User: How does an antibody grip a surface with so little to hold? This site, on a bacterial TIGR03067 domain-containing protein, spans strands and loops where glycine, alanine and proline lie among larger polar and greasy side chains.

The target: MARNSMVTAVLAVVLAGCAHASAGSAGVQPEPSASIAESSLAGHWQGTAWETGAHLIQGAAPIDVRLADDGTWRGTIGKASAAGTARMRKGRLVLTGTARTPDGRHDPVSYVLGGDSTRRWGEVVATFSGRPTHAEISLQKTSS

The starting Fv: VH: DVQLKQSGPGLVQPSQSLSITCTVSGFSLTSYGVHWVRQSPGKGLEWLGVIYYGGSTEYNAAFISRLTISKDNSKSQVFFKMNSLQANDTGIYYCGRGWNQDIMDYWGQGTSVTVSS VL: DIQMTQTTSSLSASLGDRVTISCRASQDIRLWLNWYQQKPDGTVKLLIYYANNLGSGVPSRFSGSGSGTDYSLTISNLEQEDIATYFCQQSYDLPWTFGGGTKLEIK

Backbone model:
Amino acid sequence: MARNSMVTAVLAVVLAGCAHASAGSAGVQPEPSASIAESSLAGHWQGTAWETGAHLIQGAAPIDVRLADDGTWRGTIGKASAAGTARMRKGRLVLTGTARTPDGRHDPVSYVLGGDSTRRWGEVVATFSGRPTHAEISLQKTSS
Amino acid sequence: DVQLKQSGPGLVQPSQSLSITCTVSGFSLTSYGVHWVRQSPGKGLEWLGVIYYGGSTEYNAAFISRLTISKDNSKSQVFFKMNSLQANDTGIYYCGRGWNQDIMDYWGQGTSVTVSS
Amino acid sequence: DIQMTQTTSSLSASLGDRVTISCRASQDIRLWLNWYQQKPDGTVKLLIYYANNLGSGVPSRFSGSGSGTDYSLTISNLEQEDIATYFCQQSYDLPWTFGGGTKLEIK
Repeated sequence: MARNSMVTAVLAVVLAGCAHASAGSAGVQPEPSASIAESSLAGHWQGTAWETGAHLIQGAAPIDVRLADDGTWRGTIGKASAAGTARMRKGRLVLTGTARTPDGRHDPVSYVLGGDSTRRWGEVVATFSGRPTHAEISLQKTSS
Repeated sequence: DVQLKQSGPGLVQPSQSLSITCTVSGFSLTSYGVHWVRQSPGKGLEWLGVIYYGGSTEYNAAFISRLTISKDNSKSQVFFKMNSLQANDTGIYYCGRGWNQDIMDYWGQGTSVTVSS
Repeated sequence: DIQMTQTTSSLSASLGDRVTISCRASQDIRLWLNWYQQKPDGTVKLLIYYANNLGSGVPSRFSGSGSGTDYSLTISNLEQEDIATYFCQQSYDLPWTFGGGTKLEIK
């Protein structure tokens, strides 16, 4: 249900294995975690999410976030305020958290992004116009 | 090819109405909105309003009392009507395709409007 | 309303130069910043959307940067066809608002 301004938040469906940050109910994953600091990922990250489809790109949103060495992140996804935690898993940057839209909706964030210390990208499931859909995300670190 | 073609230039007498038709091709009005912007010597570029793909409209508050935007999806036409024109309404009026509803990614050629007594 | 300011209204440069045009918003617009090119004949094209994404068919000598309230458009290797007026526009809140424009001339 679009307003006069487009739906601007891009949110991913929580993937299997994303327990609550508080949840360790199924046990801790056995993999060693690289820290965000050890992976040189902290900094200011900017980019865009584009809704993908067979024939049309129907939505997009800018992303502007800061990732800290302690693995916290915060910023904006479209017009939503967003924050959460990040970790490395098998070379992928996993961002989890919540985005709060200006109209009061709270949507989960669960992004799994490949790439390197300066560029990250991935395909996620996100919400455009209130509907889940596929999206591509591309982020670039613009400062440390 | 995406195109927006506007009706030709107009001379308008003070207090009269301005009507512009924006005829689109290369896309459907059921998939994209159309925005209207004008350019005048006194105020530069001003956003006037939009008709969204679903038919709802938004107007700049400064124009809402005298501006109506409507469309006919089957004819691929968007209609702009502004009443009670005065000399400071002189300018170039553009329609444009609203990508993501906030970006004019293709613009019409412009309609030059002169309001003189 | 959000005010957009382009303090340089006119700019002269030589072919091949690197030119930077600045735009400032009256509040944080969070990358909701677009750039348009208006040719002398009045035709308008989207150049950059969301601060740094090239519009369709736009040459790679154009680039955008910035965040928060401060944004820039850069033209590298200036060409004759780049004679135009350049407008920034915020799409963070309605009404959309535009900068006053920067007219680029070639010496």

Advisor: Small residues leave backbone exposed, so both close fit and hydrogen bonding are possible. Every structure and outcome here is computed, and none is measured by experiment. Numbering is sequential along each chain, and binder residues carry VH or VL. Each mutant is compared with the parent, the best design so far.

User: VL Trp96 has no consistent contact with the target. I'm tempted to drop VL W96F from the panel. Would that mean missing a better binder?

Advisor: Yes, keep it; it is predicted to bind better and becomes the parent. VL Phe96 makes no lasting contact either, but the Fv sits differently. The effect may be indirect, since this position usually lies between VH and VL.

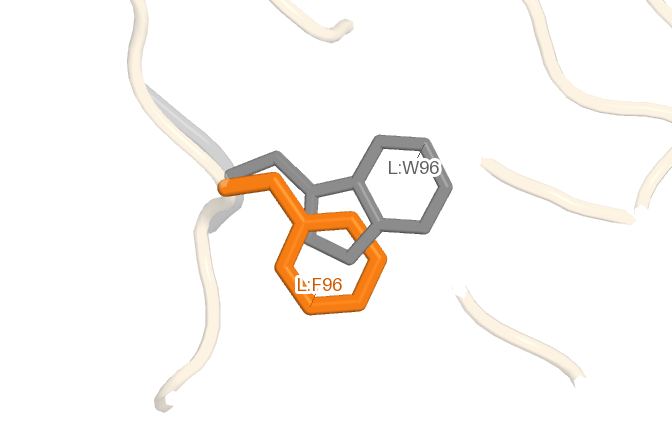
VL W96F, with no target residue near enough to draw; close-ups show old side chains in gray, new ones in orange and target residues in blue. Here and below, any dashes link polar atoms that lie close in one sampled model; the description keeps to bonds found in a majority of the models.

User: VL Arg30 rests against target Thr76. Does VL R30Y make this a better binder?

Advisor: No, a far worse one by prediction, with no reliable placement on the target. A stiff, neutral ring may fit poorly where a flexible, positive side chain lay.

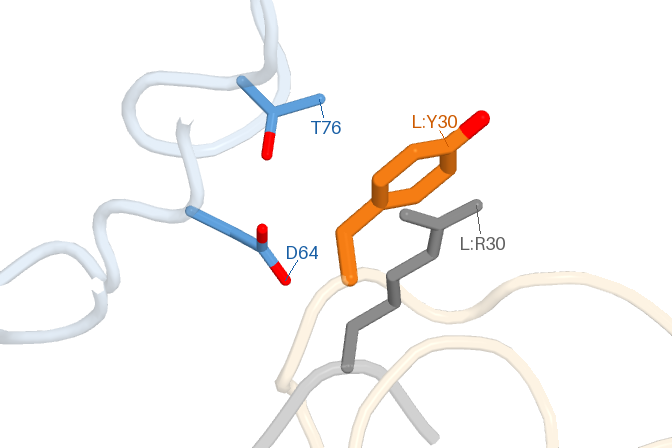
VL R30Y with target Asp64 and Thr76.

User: VH Tyr53 meets target Ile57, VL Tyr50 covers target Ala60 and Pro62, and VH Tyr32 has no regular partner. What is the expected outcome of VH Y32F, VH Y53K and VL Y50F together?

Advisor: Probably much diminished binding, and no dependable complex emerges. Putting a charge beside greasy Ile57 is one suspect, but the three edits cannot be separated.

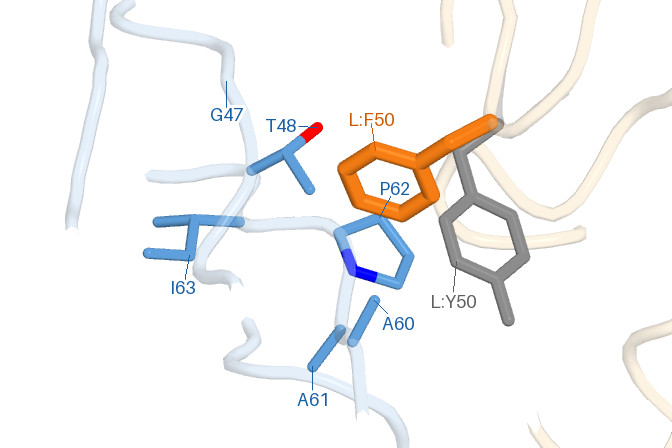
VL Y50F overlaid on the parent's pose, with target Thr48, Ala60 and Pro62.

User: VH Trp99 lies against target Ala60. Which direction does affinity move with VH W99S?

Advisor: Steeply downward in the prediction, which finds no convincing binding mode. The broad indole probably covers this small target residue in a way serine cannot.

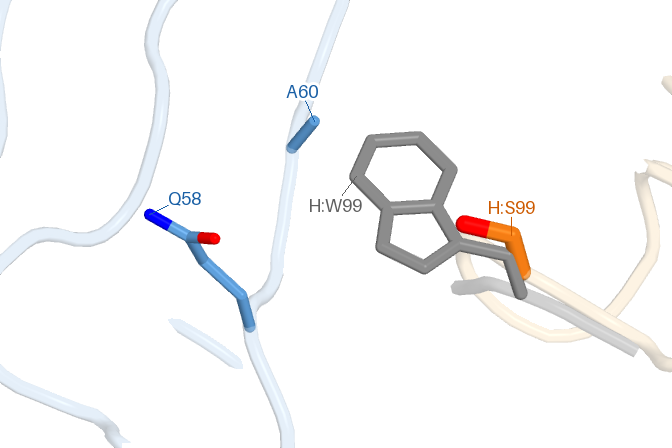
VH W99S overlaid on the parent's pose, with target Gln58 and Ala60.

User: VH Asn100 contacts target Gly59 and Ala60, hydrogen-bonding to the latter's backbone, while VH Gln101 grazes target Ser129. VL Trp32 covers target Pro62, Gly78 and Lys79 and bonds to the Gly78 backbone. Is combining VH N100L, VH Q101S and VL W32D harmful or helpful?

Advisor: Very harmful, the predictions suggest, leaving the docking uncertain. Leucine's side chain cannot hydrogen-bond and aspartate has no broad nonpolar face; either could matter.

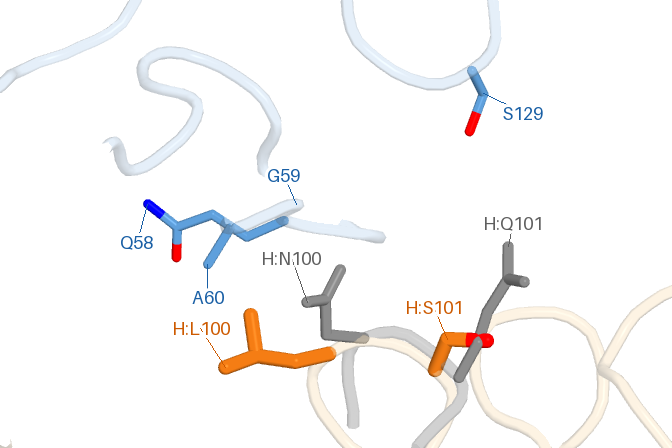
VH N100L and Q101S overlaid on the parent's pose, with target Gly59, Ala60 and Ser129.

User: VH Trp99 sits on target Ala60, and VL Ser91 just brushes target Lys79. Would dropping the mutant with VH W99R and VL S91D mean missing a better binder?

Advisor: No, drop it; predicted binding declines sharply, and its placement is unreliable. Aspartate near lysine sounds attractive, but any benefit may be swamped by losing the tryptophan.

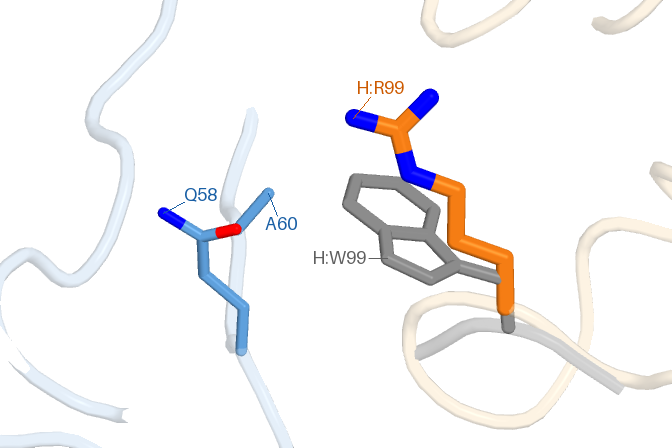
VH W99R overlaid on the parent's pose, with target Gln58 and Ala60.

User: VH Tyr53 leans on target Ile57. Does VH Y53F alone make a better binder?

Advisor: No, a much worse one in the model. VH Phe53 still meets Ile57, though the Fv repositions. The hydroxyl seems to matter, but the contacts do not show why.

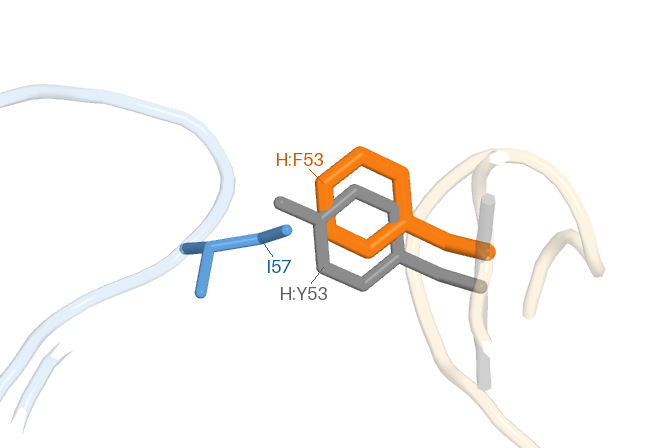
VH Y53F with target Ile57.

User: VL Trp32 spans target Pro62, Gly78 and Lys79, VL Tyr49 hydrogen-bonds to target Trp50, and VH Tyr32 lacks a stable contact. What is expected from VH Y32G, VL W32F and VL Y49I?

Advisor: Probably improved binding, so all three enter the parent. VL Phe32 covers the same residues without the bond to the Gly78 backbone, VL Ile49 nestles against Trp50, and VH Gly32 has no regular partner. The Fv resettles, perhaps because smaller side chains allow a better fit, but no single edit can take the credit.

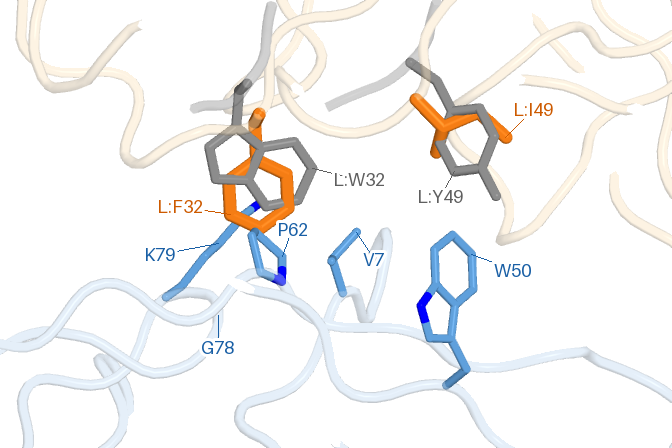
VL W32F and Y49I with target Trp50, Pro62, Gly78 and Lys79.

User: VL Phe32 now covers that patch, VH Tyr53 touches target Ile57, and VH Thr30 has no lasting contact. Which way does affinity move with VH T30S, VH Y53A and VL F32R?

Advisor: Far downward, as computed, with no trustworthy complex. Two contacting rings vanish together, and arginine may also be repelled by target Lys79.

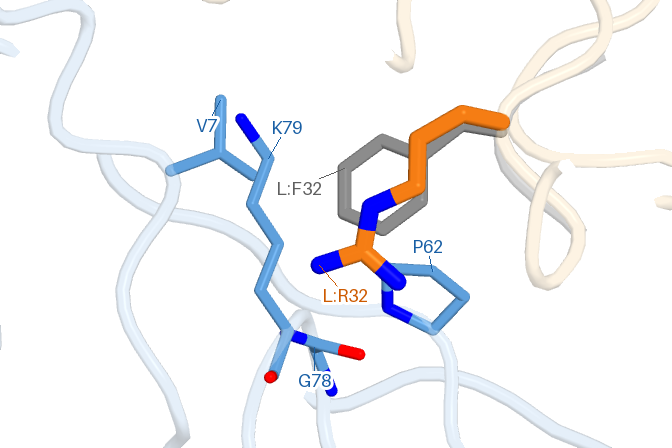
VL F32R overlaid on the parent's pose, with target Pro62, Gly78 and Lys79.

User: VL Phe32 lies over target Pro62, Gly78 and Lys79, and VL Ile49 against target Trp50. Is pairing VL F32Y with VL I49Y harmful or helpful?

Advisor: Helpful, according to the prediction, and both are carried forward. VL Tyr32 keeps the same partners, and the restored VL Tyr49 hydrogen-bonds to Trp50 again, although VL Asn53 loses touch with Trp50. The regained bond may contribute, but the edits are not tested apart.

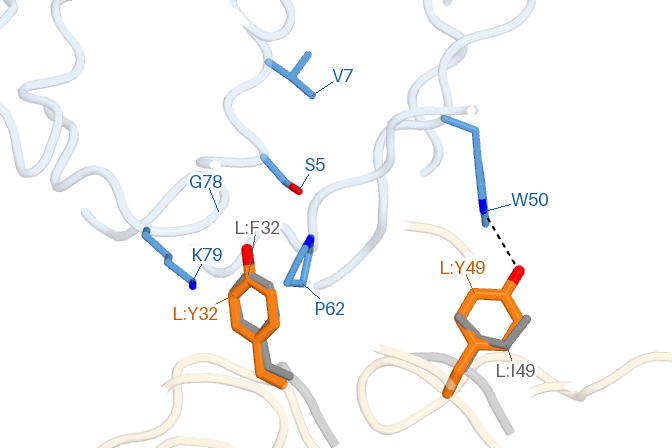
VL F32Y and I49Y with target Trp50, Pro62, Gly78 and Lys79.

User: VH Ser31 touches target Leu56, VL Tyr32 covers the Pro62 patch, and VL Tyr92 lies along target Lys79, bonding to it through its own backbone. Would I miss a better binder by dropping the mutant with VH S31T, VL Y32A and VL Y92Q?

Advisor: No, drop it; modelled binding falls greatly, and the docking becomes doubtful. Removing both rings around Lys79 seems a likelier cause than threonine's extra methyl, though neither is isolated.

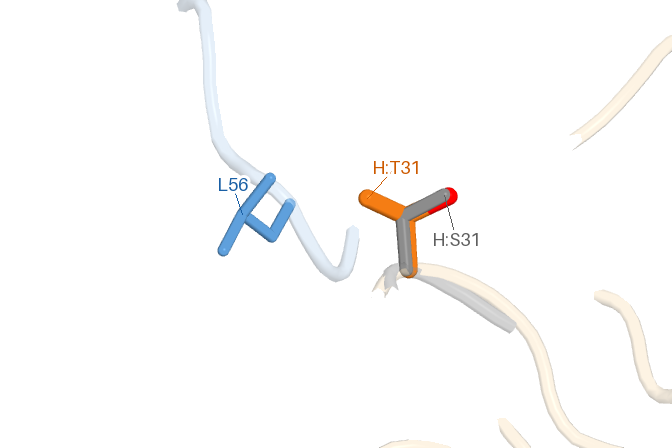
VH S31T overlaid on the parent's pose, with target Leu56.

User: VH Trp99 now reaches target Trp50 as well as Ala60, and VL Asn53 hydrogen-bonds to target Thr48. Do VH W99Q and VL N53S make a better binder?

Advisor: No, a far worse one is predicted, without a credible binding mode. Glutamine lacks the indole's surface, and serine may be too short to reach Thr48.

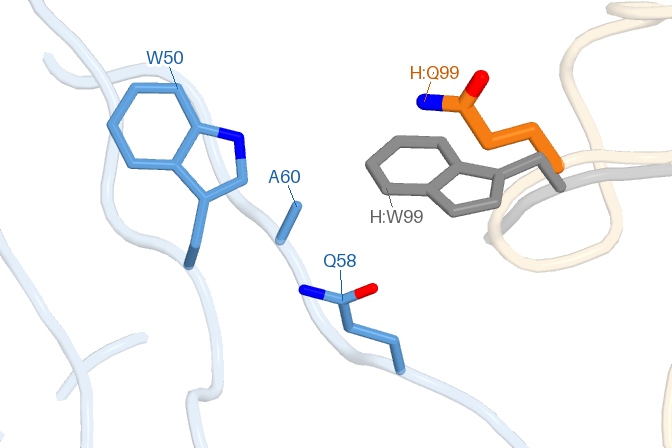
VH W99Q overlaid on the parent's pose, with target Trp50, Gln58 and Ala60.

User: VH Thr30 skims target Leu56, VH Tyr53 meets target Ile57, and VL Tyr49 bonds to target Trp50. What is the expected outcome of VH T30I, VH Y53L and VL Y49H?

Advisor: Probably much weaker binding, and the model cannot place the Fv with confidence. Greasier side chains beside Leu56 and Ile57 apparently do not suffice, though the histidine could also be responsible.

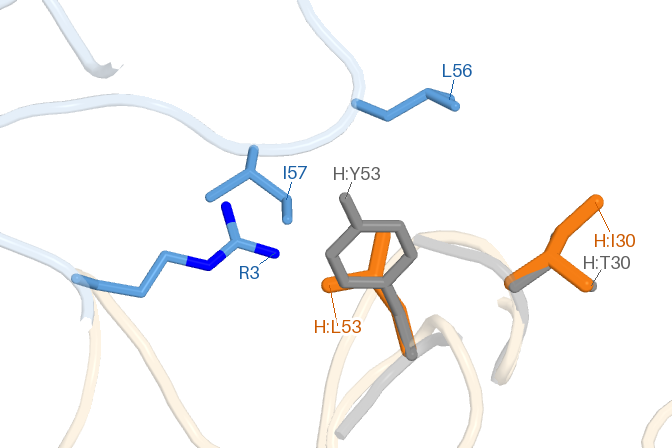
VH Y53L and T30I overlaid on the parent's pose, with target Leu56 and Ile57.

User: VH Trp99 contacts target Trp50 and Ala60, VH Asn100 holds target Gly59 and Ala60, and VH Gln101 grazes target Arg3 and Ile57. Where does affinity go with VH W99E, N100A and Q101D?

Advisor: Sharply downward in the prediction, with the Fv displaced. VH Glu99 only skims Trp50, and VH Asp101 brushes target Val7 and Ile57. VH Ala100 touches Trp50 and Ala60, but the bond to the Ala60 backbone is gone. Two acids probably suit this largely nonpolar patch poorly.

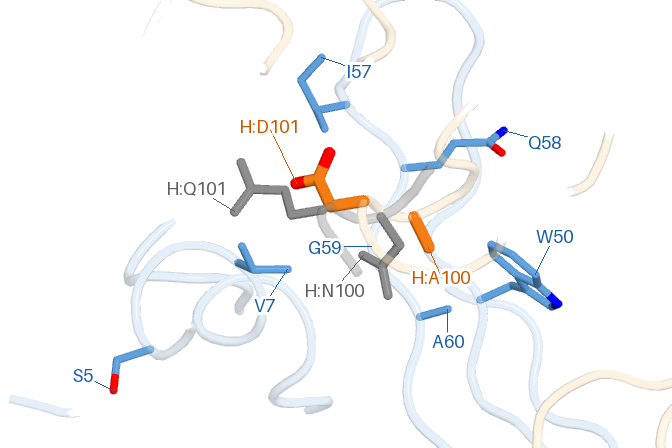
VH N100A and Q101D with target Trp50, Ile57, Gly59 and Ala60.

User: VH Asn100 bonds to the target's Ala60 backbone. VL Arg30 touches target Thr76 and now bonds to the Lys79 backbone, while VL Tyr50 covers target Ala60 and Pro62. Is combining VH N100T, VL R30K and VL Y50I harmful or helpful?

Advisor: Harmful, by prediction, though less so than the other setbacks. VH Thr100 keeps only Gly59, VL Lys30 keeps only Thr76, and VL Ile50 spreads over target Ala60, Ala61 and Pro62. Losing the hydrogen bonds to the target's backbone plausibly explains the decline.

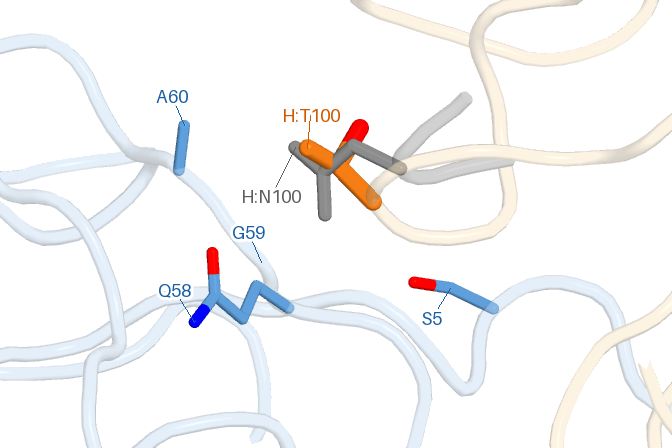
VH N100T with target Gln58, Gly59 and Ala60.

User: VL Leu31 sits among target Gln46, Pro62 and Asp64. I'm tempted to drop VL L31F. Would that mean missing a better binder?

Advisor: No, drop it; predicted binding declines steeply. VL Phe31 has the same neighbours, but the backbone of VL Gly66 loses its hydrogen bond to Gln46. The larger ring may crowd that spot.

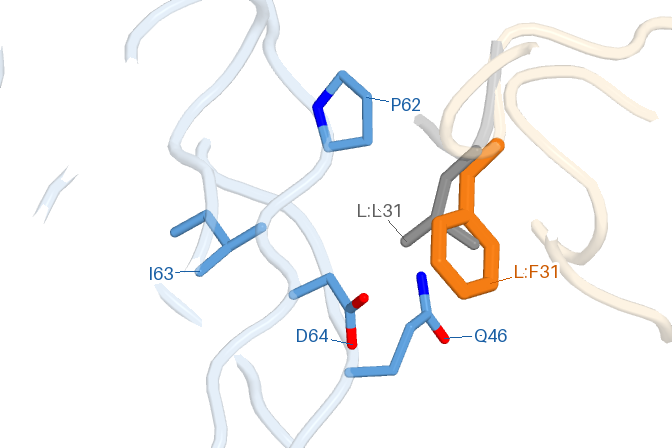
VL L31F with target Gln46, Pro62 and Asp64.

User: Which design comes out best?

Advisor: The parent carrying VH Y32G, VL W32Y and VL W96F, with VL Tyr49 back as it began. It is predicted to bind far better than the start, with a confidently modelled interface.

Its sequence: VH: DVQLKQSGPGLVQPSQSLSITCTVSGFSLTSGGVHWVRQSPGKGLEWLGVIYYGGSTEYNAAFISRLTISKDNSKSQVFFKMNSLQANDTGIYYCGRGWNQDIMDYWGQGTSVTVSS VL: DIQMTQTTSSLSASLGDRVTISCRASQDIRLYLNWYQQKPDGTVKLLIYYANNLGSGVPSRFSGSGSGTDYSLTISNLEQEDIATYFCQQSYDLPFTFGGGTKLEIK

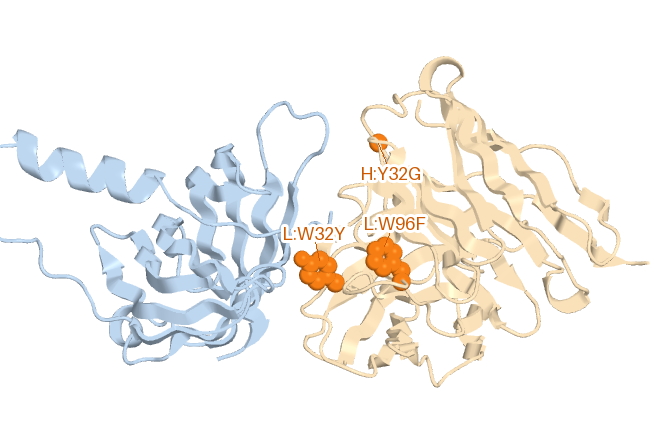
The final complex, with the target pale blue, the binder pale orange and side chains that differ from the start as orange spheres.

User: So what does this target want from a binder?

Advisor: The predictions favor aromatic cover for its nonpolar patches: VH Trp99 over target Trp50 and Ala60, VH Tyr53 on target Ile57, and VL Tyr32 over target Pro62, Gly78 and Lys79. Tryptophan and phenylalanine also serve at VL 32. VL Tyr50 and VL Tyr92 extend that cover, while leucine fits better than phenylalanine at VL 31.

They also favor side chains that hydrogen-bond: VH Asn100 and VL Arg30 to the target's backbone at Ala60 and Lys79, VL Tyr49 to target Trp50, and VL Asn53 to target Thr48. Away from the contacts, they prefer phenylalanine at VL 96 and accept glycine at VH 32.

Single edits argue against serine at VH 99, removing the hydroxyl of VH Tyr53, tyrosine at VL 30 and phenylalanine at VL 31. The other contact preferences rest on combined edits and are less certain, but they point to avoiding small or charged replacements for the rings at VH 53, VH 99 and VL 32.